# Substitutions in an antibody Fv directed at an IrrE N-terminal-like domain-containing protein

Target, IrrE N-terminal-like domain-containing protein: MTIEELLDSYGVELAYFDNELWPRPGIYIDEIKVVFVNKALSDESKKKVIFHELGHIDHDSSQYERRHEEFELQANRHMIRCLLEDEFDKVEDKHEFNYLSFMKRHNLKTTTDEVMVISEYYNLLDAV

Starting Fv, numbered sequentially along each chain: VH: EVTLKESGPALVKPTQTLTLTCTFSGFSLSNIDAIAGWIRQPPGKALEWLANIDYDDWKLYNPSLKNRLTISKDTSKNQVVLTMTNMDPVDTATYYCARFIQGPAYVWGQGTMVTVSS VL: DIQMTQSPSSLSASVGDRVTITCLASEDISKILAWYQQKPGKAPKLLIYAADRLESGVPSRFSGSGSGTDYTLTISSLQPEDFATYYCQQSRLGRVTFGGGTKVEIK

The two are predicted to dock like this:
Amino acid sequence: MTIEELLDSYGVELAYFDNELWPRPGIYIDEIKVVFVNKALSDESKKKVIFHELGHIDHDSSQYERRHEEFELQANRHMIRCLLEDEFDKVEDKHEFNYLSFMKRHNLKTTTDEVMVISEYYNLLDAV
Amino acid sequence: EVTLKESGPALVKPTQTLTLTCTFSGFSLSNIDAIAGWIRQPPGKALEWLANIDYDDWKLYNPSLKNRLTISKDTSKNQVVLTMTNMDPVDTATYYCARFIQGPAYVWGQGTMVTVSS
Amino acid sequence: DIQMTQSPSSLSASVGDRVTITCLASEDISKILAWYQQKPGKAPKLLIYAADRLESGVPSRFSGSGSGTDYTLTISSLQPEDFATYYCQQSRLGRVTFGGGTKVEIK
């Protein structure tokens, strides 16, 4: 699923801001349905931030302080699924897709990332 | 169909450097999903992973052998090369090259027996 | 870094028996585990990946299970062609460790 498809499906707009204003990667604001992305980021980092922030779309912001770790894990899983879906549309044989190469391309380095990548990869294979 | 063929010397003297080459057919090492590597097996003993290399020259080595191993590739020849320094009789083994997918080695070469002896 | 302890190191069984082989990892490997079959003079052949997923062309009498640190390969009804040595393999973050192997002898 592309960024444009995902934004359209959620009815969410994309806006950019300068790093000088706020030196953070981005934020989703549900009240106005906008994802803000730091324009100084690389194109790859912008894509990851958009997918991550859209992972918060169903999160109750009033609970964020209490459930911070849970919500961030869920947003990271959403990002990983979106990145996999984007690449799956481009792969001729999904069974020979190499998740380690995928992790390197998207700068996913932790064992937590690895478990999420493998889980979402097989979820996508089984849905086909 | 993907096939792999190991080549190199059958006999090496102690302290010499071993160089092994693996030639891929039916699969390009320039493929963004390409991960290739080497595994050895001493006679009658267990498998031991040595090293992997990906399409973009990212390399992983067995930590116990890291100081003795170098893996490289030549994409124009579709070849992966393993160099192992300071060979010892305990390094006598069959050396396999392999293509790795999702962690496991899916396609293996036939293996080449390397004997380290005076 | 991750050690794989495979047991038993060898076993003898009759055609039709259920055979169970275990691997213990020194730390959680989160189902990032494969099983191989190796016949004398041949390269290993992949049987099972991701702990419990059967590779294409592998007979359904082979199955894998487990999670965390404990993993099992089961052959539900041993056949004459199943005498071989079996290896488990973990590959967390691309770093590979094999178990010590289990030799299965048919009687």

All structures and binding outcomes described here were predicted by computation, and none was measured experimentally.

## Candidate 1

VH D56E lengthened a CDR-H2 aspartate that formed a salt bridge with target K104. The calculation strongly disfavored it relative to the starting Fv, which remained the baseline. No reliable binding orientation emerged. Because the charge was preserved, side-chain length or loop geometry may have mattered.

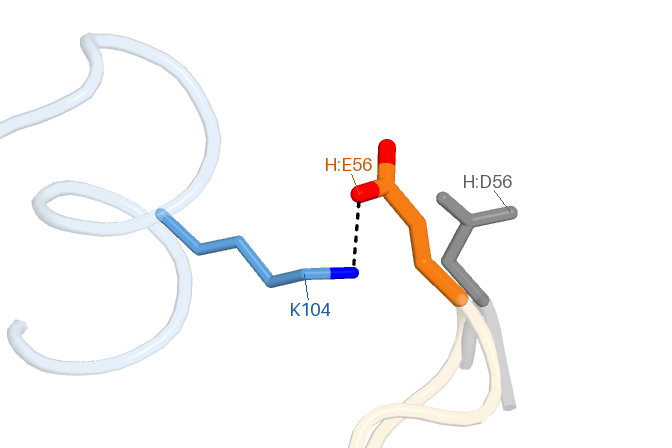
VH D56E is shown beside target K104, with the old side chain in gray, the new one in orange and the target residue in blue. In every panel, a dashed line is a polar contact in that particular model; a bond that most other predictions lack is treated as absent in the text.

## Candidate 2

VH F100T + VH I101N altered two CDR-H3 neighbors: the backbone of VH F100 hydrogen-bonded to target N98, and VH I101 lay against target E96. By the model, this candidate was far less likely to bind, and it was discarded. The Fv could not be placed with confidence. Replacing two hydrophobic side chains with polar ones possibly unsettled the loop, although their effects could not be separated.

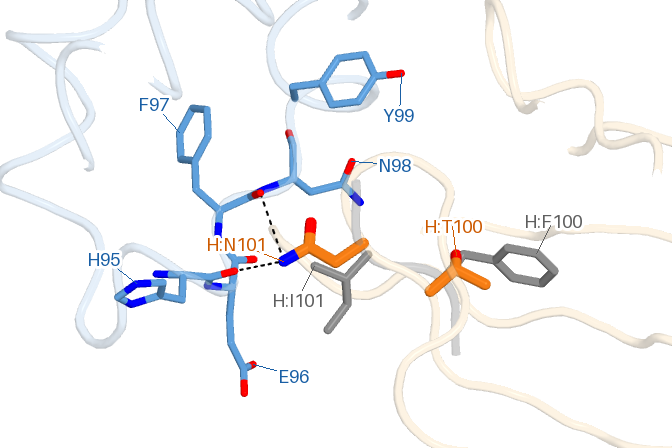
VH F100T + VH I101N is shown with target H95, E96, F97, N98 and Y99.

## Candidate 3

VH D33N neutralized a CDR-H1 residue that contacted target F97 and N98, shared backbone-mediated hydrogen bonds with N98 and formed a salt bridge with target R105. The substitution was favored by the calculation and entered the baseline.

VH N33 gave up the salt bridge but kept the other contacts and also touched target E96. Elsewhere, VH Y55 came to rest on target S101, and VH W58 on target L100. A neutral amide probably sat more comfortably beside the target's acidic E96 while retaining the shape needed for hydrogen bonding.

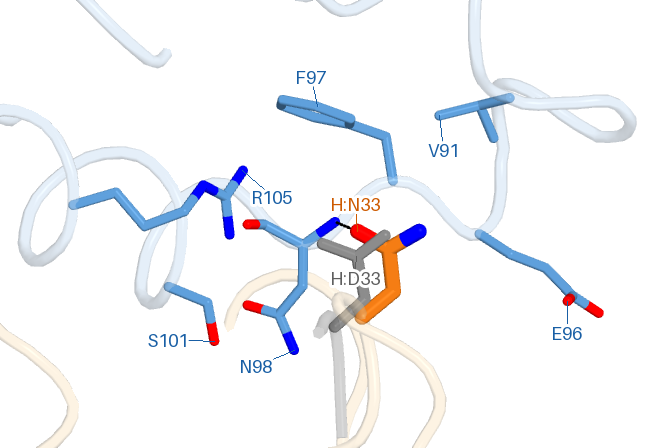
VH D33N is shown with target V91, E96, F97, N98, S101 and R105.

## Candidate 4

VH R99T + VL S30Y replaced a CDR-H3 arginine paired with target E96 and a CDR-L1 serine that grazed target V115. The model rated the pair less likely to bind, so the baseline stood.

VL Y30 packed against target T111 and V115, but VH T99 made no consistent contact. The packing recently gained by VH Y55 and VH W58 disappeared, as did a hydrogen bond from VH Q102 to the backbone of target F97. These losses, together with the broken salt bridge, may have outweighed the added aromatic surface.

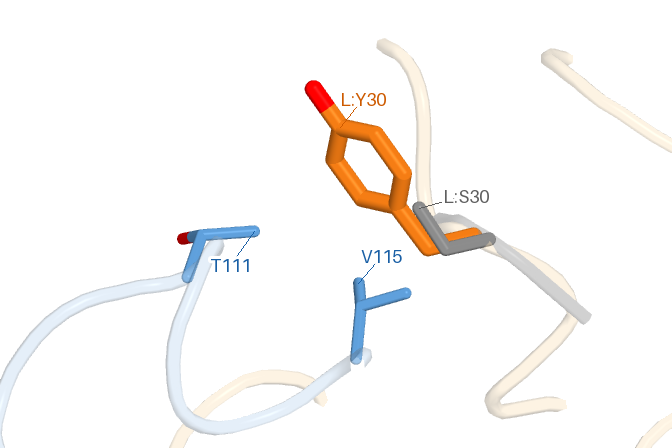
VL S30Y is shown with target T111 and V115.

## Candidate 5

VH G103L added a branched side chain to a CDR-H3 glycine in marginal contact with target L100. Strongly disfavored by the calculation, it was not retained. No dependable complex was obtained. Leucine may have crowded the interface or prevented a backbone conformation accessible to glycine.

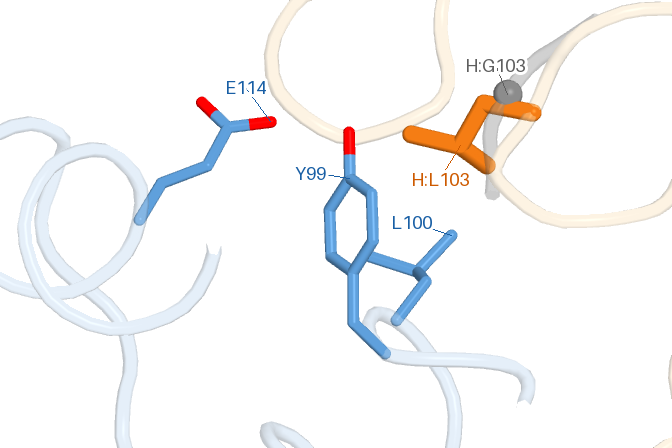
VH G103L is shown with target Y99, L100 and E114.

## Candidate 6

VH R99T + VL R92Y exchanged two arginines. VH R99 paired with target E96, while VL R92, in CDR-L3, paired with target E114, lay against target T111 and hydrogen-bonded to its backbone. Binding was far less likely by the model, and the baseline was kept. The binding orientation became uncertain, plausibly because two acidic target residues lost their positive partners at once.

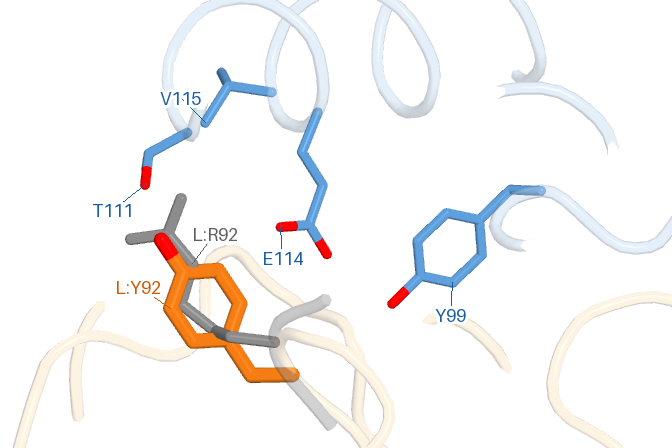
VL R92Y is shown with target Y99, T111, E114 and V115.

## Candidate 7

VL R53V shortened a CDR-L2 residue that rested on target Y122 and formed a salt bridge with target D126. The calculation disfavored the substitution, which was dropped. VL V53 had no persistent contact with the target. Valine apparently lacked both the reach to cover the aromatic ring and the charge to pair with the aspartate.

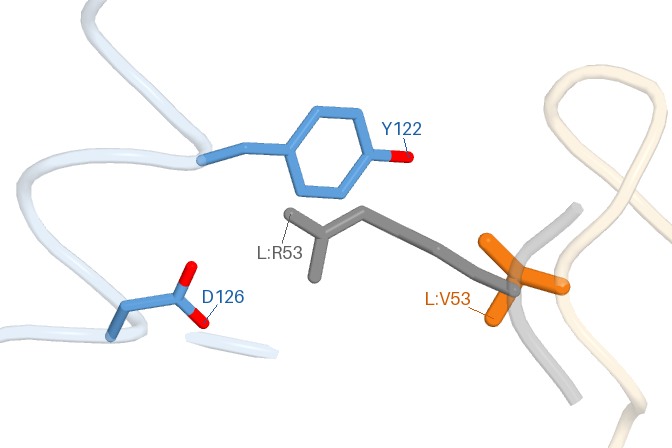
VL R53V is shown with target Y122 and D126.

## Candidate 8

VH I101L moved the branch point of the CDR-H3 side chain lying against target E96. This candidate was more likely to bind, by the model, and became the baseline, carrying VH D33N with it.

VH L101 contacted target N98 as well as E96, although VH D56 lost its salt bridge with target K104. Since leucine and isoleucine are alike in size and hydrophobicity, the gain probably reflected a better fit to the shape of the target loop.

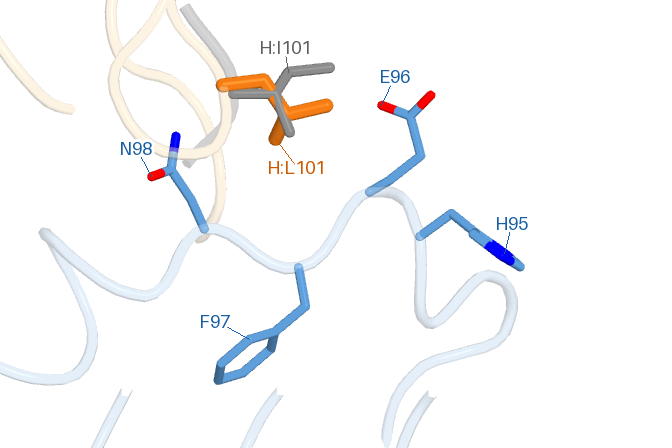
VH I101L is shown with target H95, E96, F97 and N98.

## Candidate 9

VH Q102N + VL Y49R combined CDR-H3 and framework substitutions. VH Q102 hydrogen-bonded to the backbone of target F97 and contacted target Y99 and Y121, while VL Y49 lay against target Y122. The calculation favored the pair, and both joined the baseline.

VH N102 hydrogen-bonded to the backbones of target F97 and Y99, bonded to Y99 through its own backbone and packed against target N98 and Y99. VL R49 only brushed target Y122. VH Y106 gained a hydrogen bond to target E96, whereas VH I35 lost its packing with target L100 and VH F100 its backbone bond to target N98. The shorter amide may have drawn CDR-H3 closer to the target backbone, but neither substitution was tested alone.

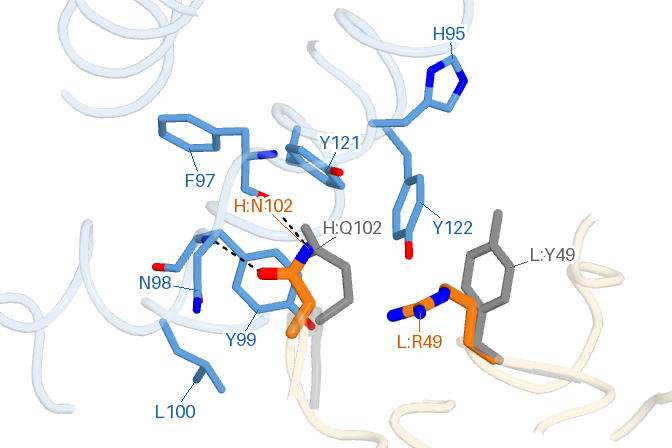
VH Q102N + VL Y49R is shown with target H95, F97, N98, Y99, L100, Y121 and Y122.

## Candidate 10

VH I32P placed proline at a CDR-H1 position that leaned on target R105. The model found binding less likely, and isoleucine was kept. VH P32 made only glancing contact with target S101 and R105. VH N33 gained a hydrogen bond to the backbone of target E96, while VH Y106 lost its bond to that residue. Proline probably offered less packing surface and may have shifted the loop.

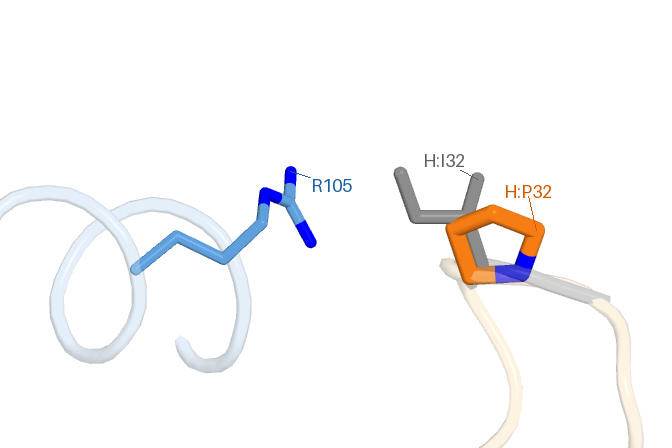
VH I32P is shown with target R105.

## Candidate 11

VH G103Y introduced an aromatic ring at the glycine that skimmed target L100. It was heavily disfavored by the calculation and set aside.

VH Y103 nevertheless contacted target Y99, L100, E114 and I118 and hydrogen-bonded to E114. VH D56 regained its salt bridge, and VH N102 engaged target Y121 while losing its packing with target N98. VH D54 and VH Y55 both lost their interactions with target S101. The contacts alone did not explain so large a penalty, but together with the leucine result it suggested that the loop needed glycine's small size or flexibility.

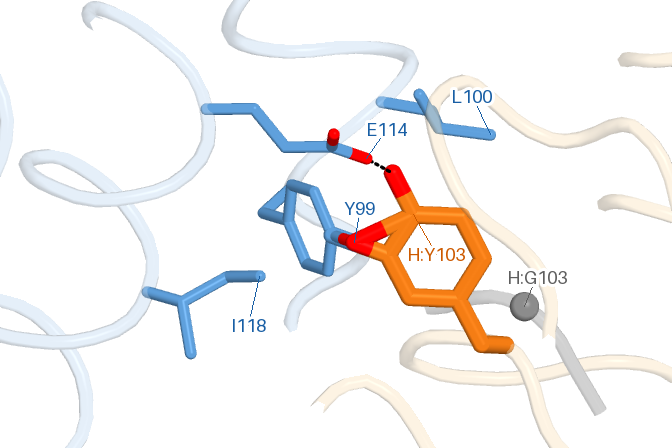
VH G103Y is shown with target Y99, L100, E114 and I118.

## Candidate 12

VL R53L put leucine in place of the arginine spanning target Y122 and D126. By the model, the candidate was less likely to bind than the baseline and did not replace it. VL L53 preserved the tyrosine contact but not the salt bridge. VL R49 gained a hydrogen bond to target Y122, and VH Y106 lost its bond to target E96. Taken with the valine result, this suggested that the position needed charge as well as packing.

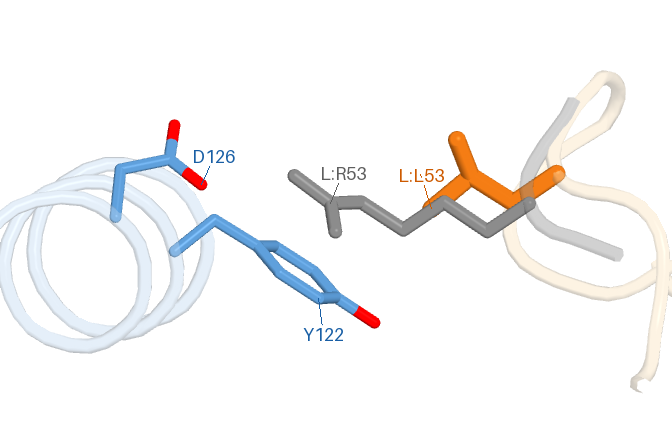
VL R53L is shown with target Y122 and D126.

## Candidate 13

VH N33D + VL L93F restored the CDR-H1 aspartate and enlarged a CDR-L3 leucine. VH N33 contacted target E96, F97 and N98, with hydrogen bonds to the last. VL L93 touched target T111 and E114 and bonded to E114 through its own backbone. The calculation strongly disfavored the combination, and neither substitution was kept.

VL F93 additionally reached target M103, K109 and T110, but VH D33 lost the target E96 contact and one hydrogen bond to N98. CDR-H2 gained salt bridges with target K104 while losing contacts with target S101 and L100. Given candidate 3, the restored charge probably contributed, while the effect of phenylalanine remained unresolved.

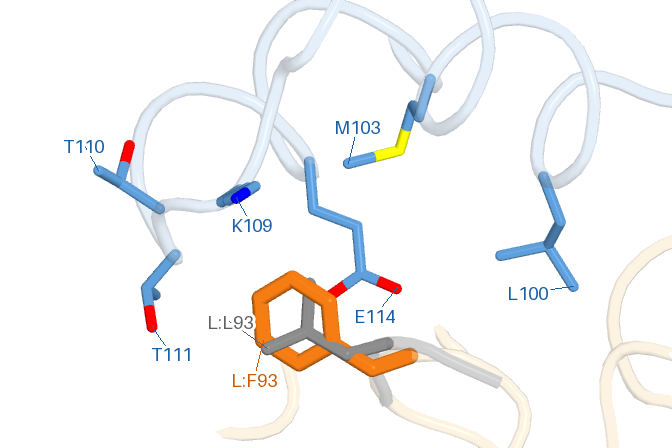
VL L93F is shown with target L100, M103, K109, T110, T111 and E114.

## Candidate 14

VL I32Y enlarged a CDR-L1 residue seated against target E114 and I118. The model judged binding far less likely, leaving the baseline unchanged. No trustworthy arrangement of the complex was found. Tyrosine may have been too bulky for the space against this target helix.

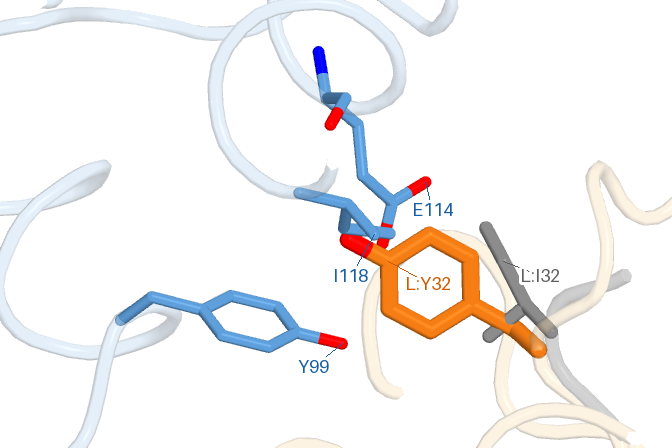
VL I32Y is shown superimposed on the baseline pose, with target Y99, E114 and I118.

## Final design and predicted preferences

The best design was candidate 9, carrying VH D33N + VH I101L + VH Q102N + VL Y49R. It was strongly favored by the calculation over the starting Fv, and its interface was predicted with confidence.

Final Fv: VH: EVTLKESGPALVKPTQTLTLTCTFSGFSLSNINAIAGWIRQPPGKALEWLANIDYDDWKLYNPSLKNRLTISKDTSKNQVVLTMTNMDPVDTATYYCARFLNGPAYVWGQGTMVTVSS VL: DIQMTQSPSSLSASVGDRVTITCLASEDISKILAWYQQKPGKAPKLLIRAADRLESGVPSRFSGSGSGTDYTLTISSLQPEDFATYYCQQSRLGRVTFGGGTKVEIK

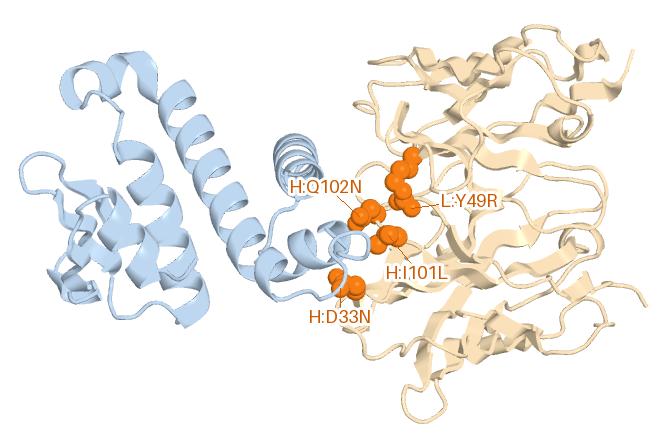
The final complex is shown with the target in pale blue, the Fv in pale orange and side chains differing from the start as orange spheres.

Along target residues E96 to Y99, the predictions favored close fit and backbone hydrogen bonding, with a neutral amide at VH 33 and leucine at VH 101. Asparagine at VH 102 was supported only in combination with VL R49. On the target's helices, they favored isoleucine at both VH 32 and VL 32, and a long, positive side chain at VL 53 to span target Y122 and D126. VH R99 at target E96, and VL R92 and VL L93 around target T111, also carried the interface, although each was varied only in pairs.

The predictions argued against bulk at VH G103 or VL I32, a longer acid at VH D56, proline at VH 32, and making VH 100 and VH 101 polar together. Overall, they favored modest adjustments of shape and charge over larger side chains, even where those added contacts.